# Fitting a nanobody to the helices of an HPt domain

The surface this nanobody covers is a pair of helical stretches on a bacterial HPt domain-containing protein, with the target's N-terminus nearby. Leucines and isoleucines lie among charged side chains, offering both greasy surface and polar partners. Every structure here is computed, and every verdict on binding comes from scoring a predicted interface, with nothing measured.

Target: MEERRFKVYVDSELSEIVPVFLSNRRKDIELISRALESEDFESIKRVGHMMKGSGGGYGFDFITDLGRKIEEAAGKRDEVRVRRYMEELLLFLDTVEVVYR

Starting nanobody: EVQLQASGGGLVQAGGSLRLSCAASGSIFLIPEMAWYRQSPGKERELVAKSVVEELFYADSVKGRFTISNDAAKNTVDLQMNSLKPEDTAVYYCNALALGKGSTTGRPEDVWGQGTQVTVSS

Structure prediction before any mutation:
């Protein structure tokens, strides 16, 4: 059970897109899980890169920062840091409150 | 499926120490949060200490006396309890927020271990 930890203020015209965007981040978690099992850090790096490029466009700077960190950690084949950043992403997704305005 | 096993409880004199250990097992991908709760007779279960990724949180009543530590490689969380008081007497519960491998929702579950009794005699 998660307490709310984050608020993100988003333009109300994005109200239909943001839920899809956030749902896709949960699919990224699944993809990274499988990639870690096969030590496929190139795939993890690509996921981090895509996250980095998309987060800021919807007001989700936190996701952009995590994307950058995941990309960097994957480039160094640093599984421990990848898992920690994925834990931060998971908590964010479970606790974020999106406020449309 | 993720399961939790707690150990290390027992009887100790006031001023003494105990170390509780909790191990997670099963098909684990991520455990962003592990915690210790306790429940005394007639009271609600209360948070004692929590490890959230790299952040640690303590109830005011245990700050400076208890230390939570985790080992992500082993999926364990320990609670070192020093300077124990009779008021610390309770059943202690390990809790985790865990995401299993192959989850189709990407949503973690709260998992609870069995309680372990800690009794502090005056």
């Amino acid at each position: 059970m998660e307490e709310r930890r984050f608020k993100v203020y988003v333009d109300s015209e994005l109200s239909e897109i943001v839920p899809v965007f956030l749902s896709n981040r949960r699919k990224d978690i699944e993809l990274i899980s499988r990639a870690l099992e096969s030590e496929d850090f190139e795939s993890i790096k690509r996921v981090g890169h895509m996250m980095k490029g998309s987060g800021g466009g919807y007001g989700f700077d936190f996701i952009t920062d995590l994307g950058r960190k995941i990309e960097e950690a994957a480039g160094k084949r640093d599984e421990v840091r990848v898992r920690r950043y994925m834990e931060e992403l998971l908590l964010f997704l479970d606790t974020v409150e999106v406020v449309y305005r | 499926e993720v399961q939790l096993q707690a150990s290390g409880g027992g009887l100790v004199q006031a001023g003494g120490s105990l170390r509780l250990s909790c191990a997670a097992s099963g098909s684990i991908f991520l455990i962003p949060e592990m915690a210790w709760y306790r429940q005394s007779p007639g009271k609600e279960r209360e948070l004692v200490a929590k490890s959230v990724v790299e952040e640690l949180f303590y109830a005011d009543s245990v700050k400076g006396r208890f230390t939570i530590s985790n080992d992500a490689a082993k999926n364990t969380v320990d609670l070192q309890m020093n300077s124990l008081k009779p008021e610390d007497t309770a059943v202690y519960y390990c809790n985790a927020l865990a995401l299993g491998k192959g989850s189709t929702t990407g949503r973690p579950e709260d998992v609870w271990g069995q309680g372990t009794q800690v009794t502090v005699s005056s």

Numbering runs sequentially along each chain, without an antibody scheme. At the start, the binder's CDR1 lies across both helical stretches, CDR2 meets the target around R84 and E88, and CDR3 reaches target R26, E37, L90 and D94. Each variant is built from and compared with the parent, the leading design at that point. All substitutions are in the binder.

## 1. What does K101H do in CDR3?

K101H scores far below the parent. The lysine forms a salt bridge with target E37, whereas the variant cannot be placed on the target reliably. Histidine is shorter and mostly uncharged at neutral pH, so it probably cannot maintain that pairing.

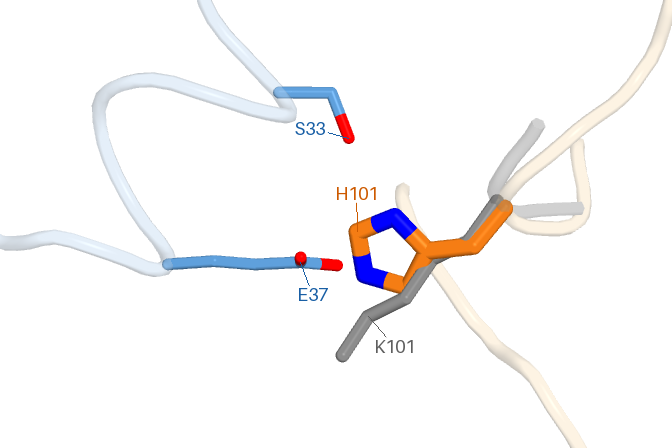
K101H overlaid on the parent's pose near target S33 and E37, with the old side chain gray, the new one orange and target residues blue. These views use one predicted model apiece and draw its polar contacts as dashes; only those that persist from model to model count as bonds in the text.

## 2. How does P108L fare?

Computed binding goes down sharply with P108L. The CDR3 proline rests against target L90 and D94, and with leucine the docking becomes uncertain. A larger greasy side chain may be hard to accommodate beside the aspartate.

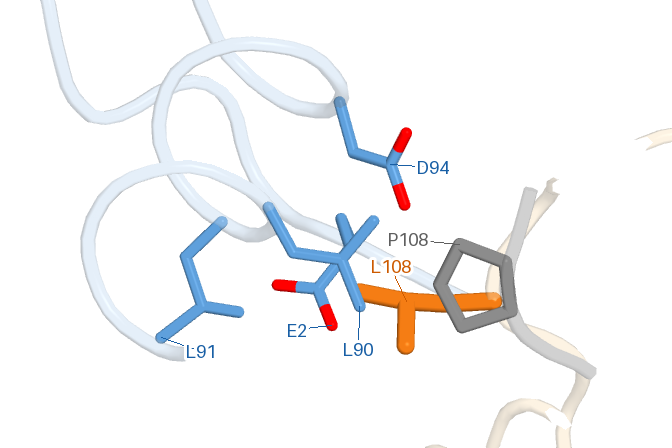
P108L on the parent's pose, with target L90, L91 and D94.

## 3. What happens with E33P in CDR1?

Predicted affinity is much lower for E33P, and no dependable complex emerges. The glutamate only grazes target L91, so lost contact explains little. A second proline directly after binder P32 may instead constrain the backbone unfavorably.

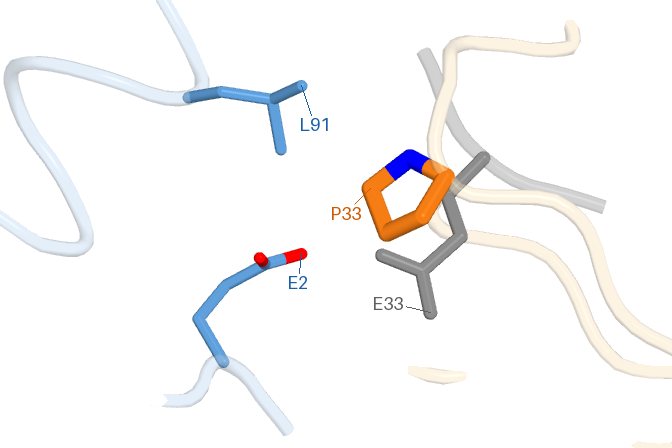
E33P on the parent's pose, near target E2 and L91.

## 4. What comes of V52M in CDR2?

V52M scores plainly below the parent. The valine has only a glancing contact with target L91, and the methionine variant has no well-defined placement. The contacts do not explain this drop.

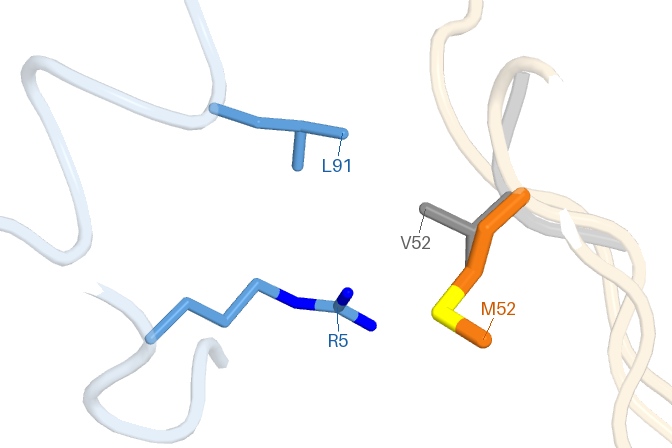
V52M on the parent's pose, near target R5 and L91.

## 5. How do P32L/V53Q/E54D work together?

With P32L/V53Q/E54D, computed binding goes down steeply. In the parent, binder P32 sits against target E87, L90 and L91, binder V53 meets target E87 and E88, and binder E54 pairs with target R84. All face the same helical stretch, but the variant's position is unresolved and no single substitution can be blamed.

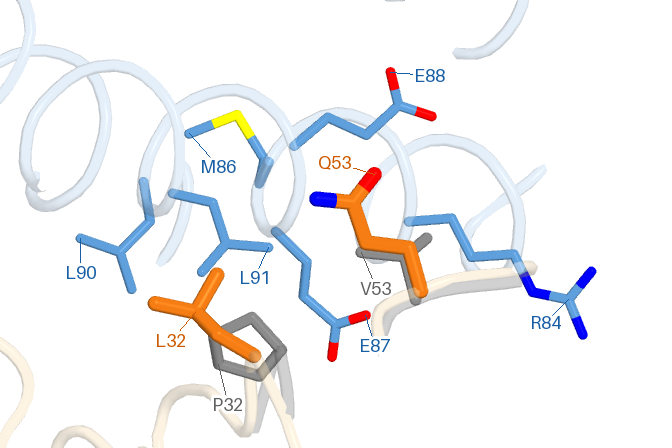
P32L and V53Q on the parent's pose, with target E87, E88, L90 and L91.

## 6. What is the effect of F29L/P32Y/L97R?

F29L/P32Y/L97R scores far below the parent. Binder F29 normally nestles among target I29, S33, L36 and R83, while binder P32 and, faintly, L97 touch target L91. The variant finds no convincing fit. Shrinking one CDR1 side chain, enlarging another and adding charge to CDR3 could each contribute.

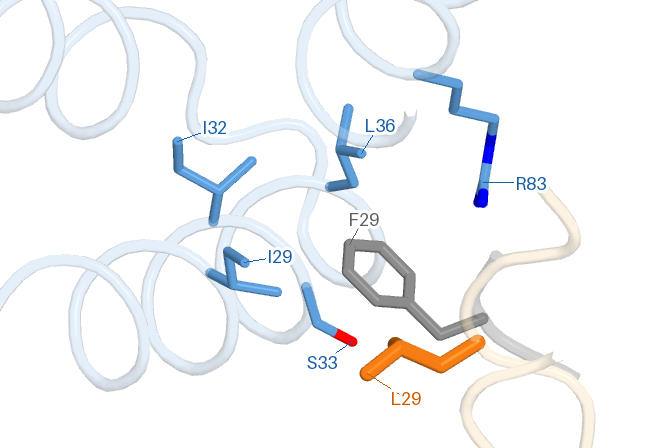
F29L on the parent's pose, among target I29, S33, L36 and R83.

## 7. What does E54D do alone?

Predicted affinity is clearly lower with E54D. The CDR2 glutamate lies along target R84 and forms a salt bridge with it. In the variant the nanobody shifts, and the aspartate pairs with target K52 instead. Binder F29 also loses target L36, and binder L30 loses target R83. The charge is unchanged, which suggests that glutamate's extra reach matters.

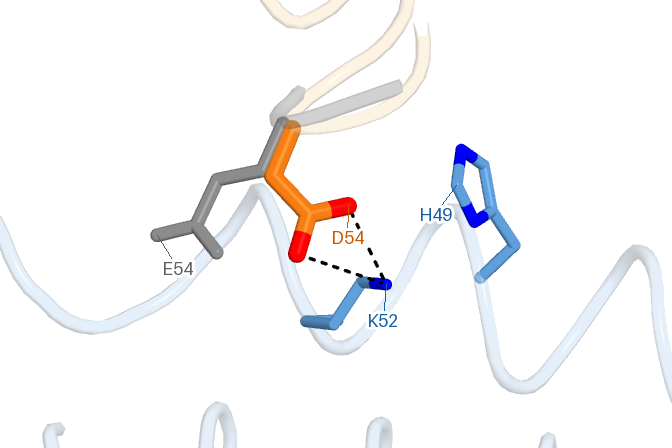
E54D near target H49 and K52, with the parent overlaid on the variant's pose.

## 8. How does CDR1 respond to L30F?

Computed binding goes down a long way with L30F. The leucine fits among target R83, M86, E87 and L90, but the phenylalanine variant cannot be docked with any certainty. Both residues are hydrophobic, so the likely difficulty is the ring's size and shape.

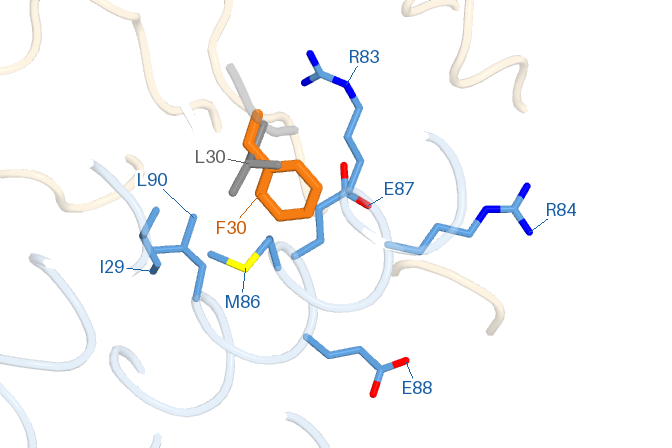
L30F on the parent's pose, among target R83, M86, E87 and L90.

## 9. What follows from V53L in CDR2?

V53L scores clearly above the parent and takes its place. Valine contacts target E87 and E88, and leucine keeps these while reaching target L91. The extra carbon plausibly helps by joining one nonpolar surface to another. In CDR3, the backbones of binder T105 and G106 also gain hydrogen bonds to target E30.

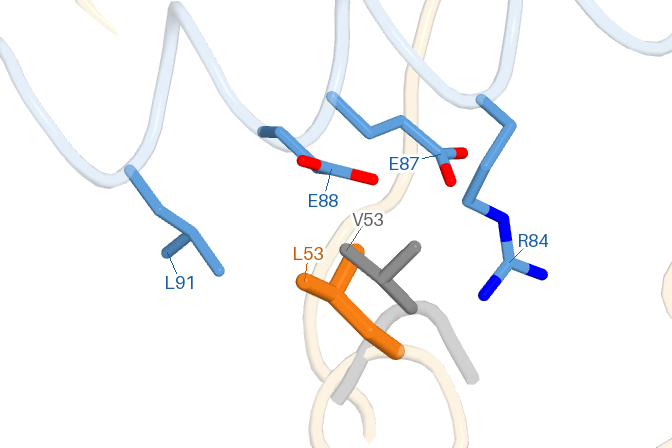
V53L with target R84, E87, E88 and L91.

## 10. What do L30G/I31L/L97S do?

Predicted affinity is far lower for L30G/I31L/L97S, whose binding mode is unclear. Glycine removes the side chain that fills the space between target R83, M86, E87 and L90. That looks costly, but it is not tested alone: binder I31 has a backbone hydrogen bond to target E87, and binder L97 brushes target L91 and D94.

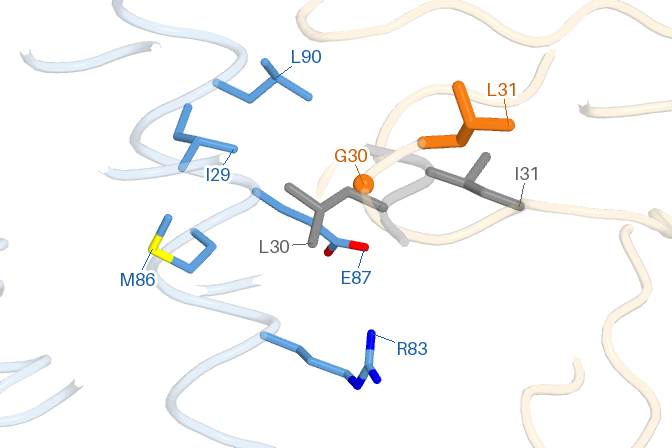
L30G and I31L on the parent's pose, with target R83, M86, E87 and L90.

## 11. How does P108G fare?

Computed binding plainly goes up with P108G, which joins V53L in the parent. Proline leans on target L90 and D94, whereas glycine makes a backbone hydrogen bond to D94. Glycine has the backbone NH that proline lacks. So does leucine, which scored far lower on the starting design, so small size or flexibility probably lets the loop approach the aspartate.

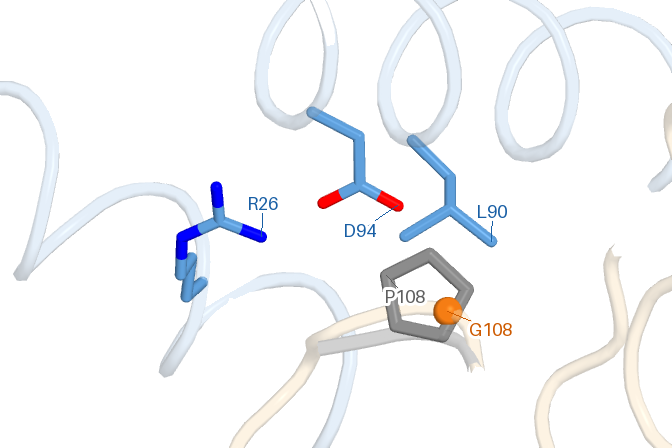
P108G with target R26, L90 and D94.

## 12. What happens with F29I/L53R/S103K?

F29I/L53R/S103K scores well below the parent and yields no trustworthy placement. It removes the ring lodged among target I29, I32, S33, L36, R83 and M86, and puts arginine where leucine meets target R84, E87, E88 and L91. Binder S103 only skims target E30. The added positive charges have acids nearby, yet the combination still loses heavily.

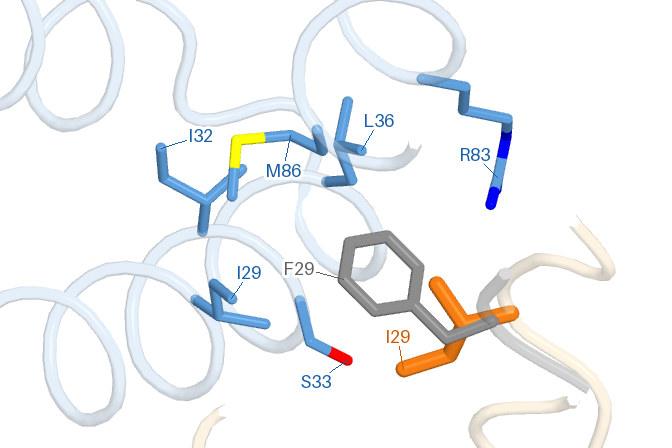
F29I on the parent's pose, among target I29, I32, L36 and M86.

## 13. What does S103T do in CDR3?

S103T scores about level with the parent and is not kept. Threonine makes fuller contact with target E30 than serine does. However, binder T105 and G106 lose their hydrogen bonds to that glutamate, and binder F29 loses target I29. The gain and losses may simply cancel.

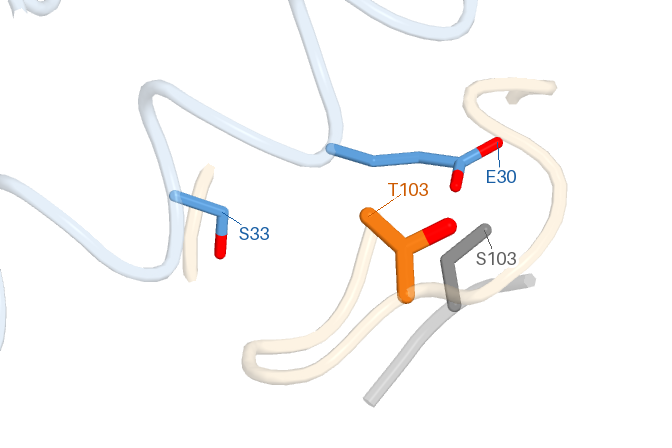
S103T beside target E30 and S33.

## 14. What does F29L do alone?

Predicted affinity is much lower with F29L. Leucine keeps the backbone hydrogen bond to target R83, but of the ring's broad footprint only target S33 remains. Binder L30 and L99 both lose target L90, and binder T105 loses its bond to target E30. The phenylalanine appears to anchor the wider interface by filling a hollow between the helices.

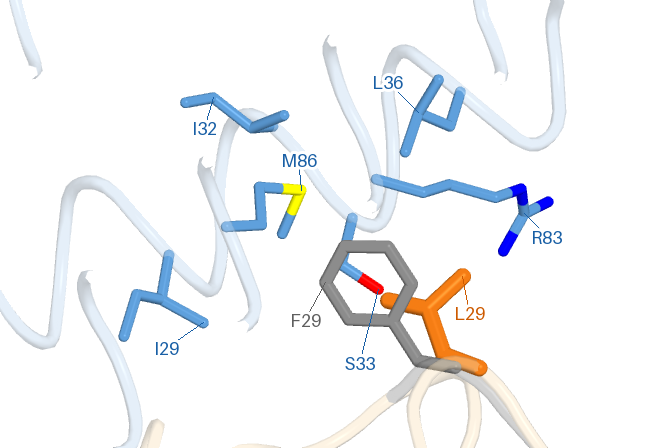
F29L among target I29, I32, S33, L36, R83 and M86.

## 15. How does CDR3 respond to T105R?

Computed binding goes down heavily with T105R. Threonine and arginine make the same backbone hydrogen bond to target E30, and the new positive charge gains no salt bridge. These contacts leave the loss unexplained.

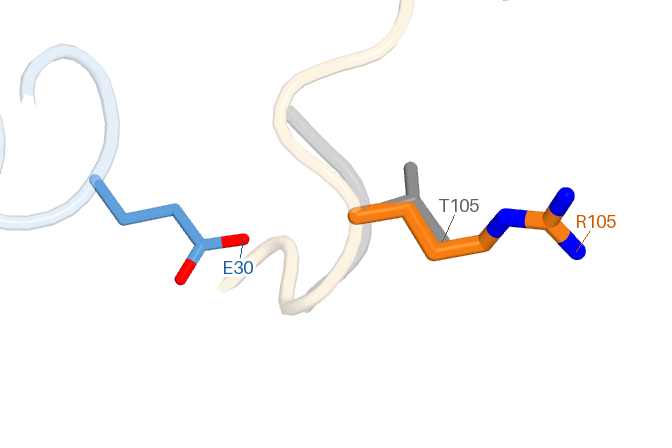
T105R beside target E30.

## 16. What comes of P32R/L53K/L97R?

P32R/L53K/L97R scores far below the parent, with its position on the target in doubt. The original residues lie near acids such as target E87 and D94, but also touch target L90 or L91. Long cationic side chains may be poor covers for those leucines, though their individual effects cannot be separated.

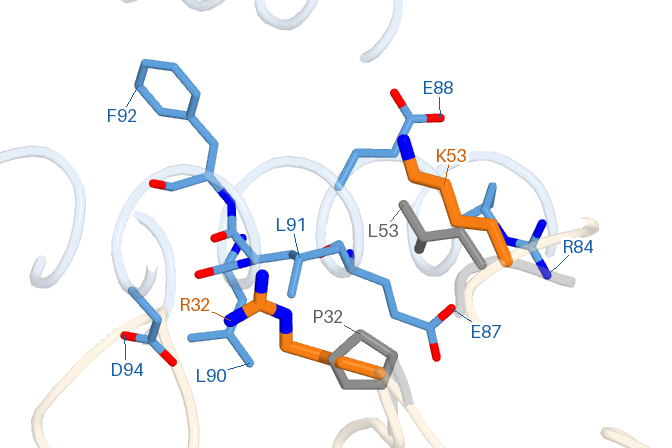
P32R and L53K on the parent's pose, with target E87, E88, L90 and L91.

## 17. What is the effect of L53M?

Predicted affinity is far lower for L53M. Leucine fits against target R84, E87, E88 and L91, while the methionine variant has no reliable docking. Since valine and leucine both do better, a compact, branched shape seems to matter beyond hydrophobicity.

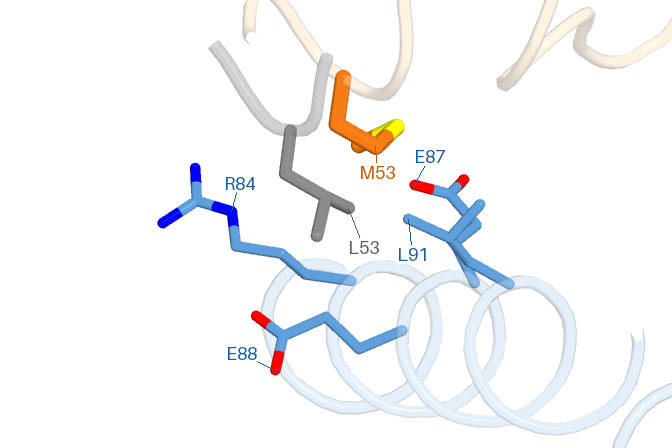
L53M with target R84, E87, E88 and L91.

## 18. How do E33G/L97H/D110E work together?

With E33G/L97H/D110E, computed binding clearly goes up, and all three are kept. Histidine turns a marginal contact with target L91 and D94 into packing and a hydrogen bond with D94. Binder D110 has no stable partner in the parent, but the longer glutamate lies against target M1 and hydrogen-bonds to its backbone. Position 33 trades a faint touch on target L91 for one on M1. Better polar pairing is a plausible explanation, but credit belongs to the set.

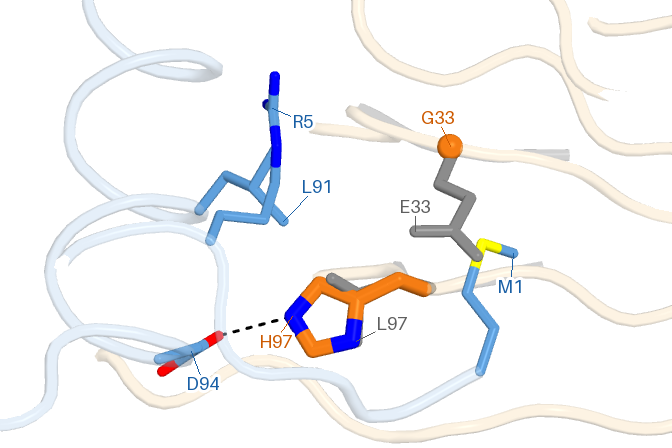
E33G and L97H with target M1, R5, L91 and D94.

## What this target wants

The best design carries E33G/V53L/L97H/P108G/D110E. It scores far above the start, and its interface is predicted with confidence.

Final nanobody: EVQLQASGGGLVQAGGSLRLSCAASGSIFLIPGMAWYRQSPGKERELVAKSVLEELFYADSVKGRFTISNDAAKNTVDLQMNSLKPEDTAVYYCNAHALGKGSTTGRGEEVWGQGTQVTVSS

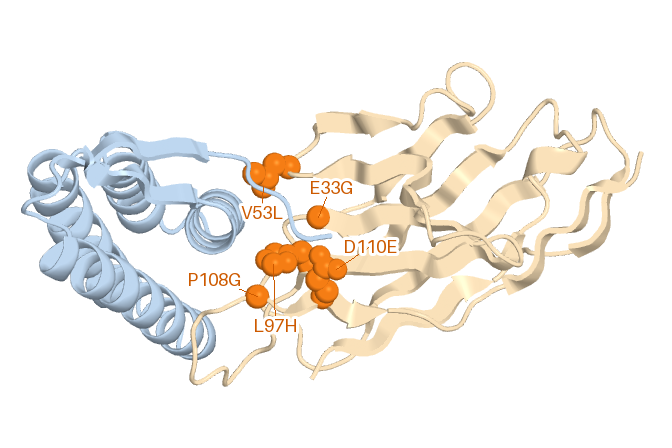
The final complex, with the target pale blue, the binder pale orange and side chains that differ from the start as orange spheres.

The predictions favor a closely fitted hydrophobic center: phenylalanine at binder position 29 between the helices, leucine at 30 against target M86 and L90, and leucine at 53 reaching target L91. Binder P32 and L99 also cover target L90, though neither is varied alone.

Around that center, they favor hydrogen bonds. Glycine at binder 108 offers its backbone to target D94, and the backbone at 105 and 106 engages target E30. Histidine at 97 and glutamate at 110, supported only jointly with glycine at 33, reach target D94 and M1. Glutamate is preferred to aspartate at binder 54, beside target R84. Lysine is preferred to histidine at 101, although its salt bridge is absent from the final model.

The predictions argue against shrinking binder F29, enlarging L30, or placing proline at 33, methionine at 52 or 53, or leucine at 108. Nearby acids are also no reason to add positive charge: every variant that introduces lysine or arginine scores far below its parent, although only T105R tests this alone.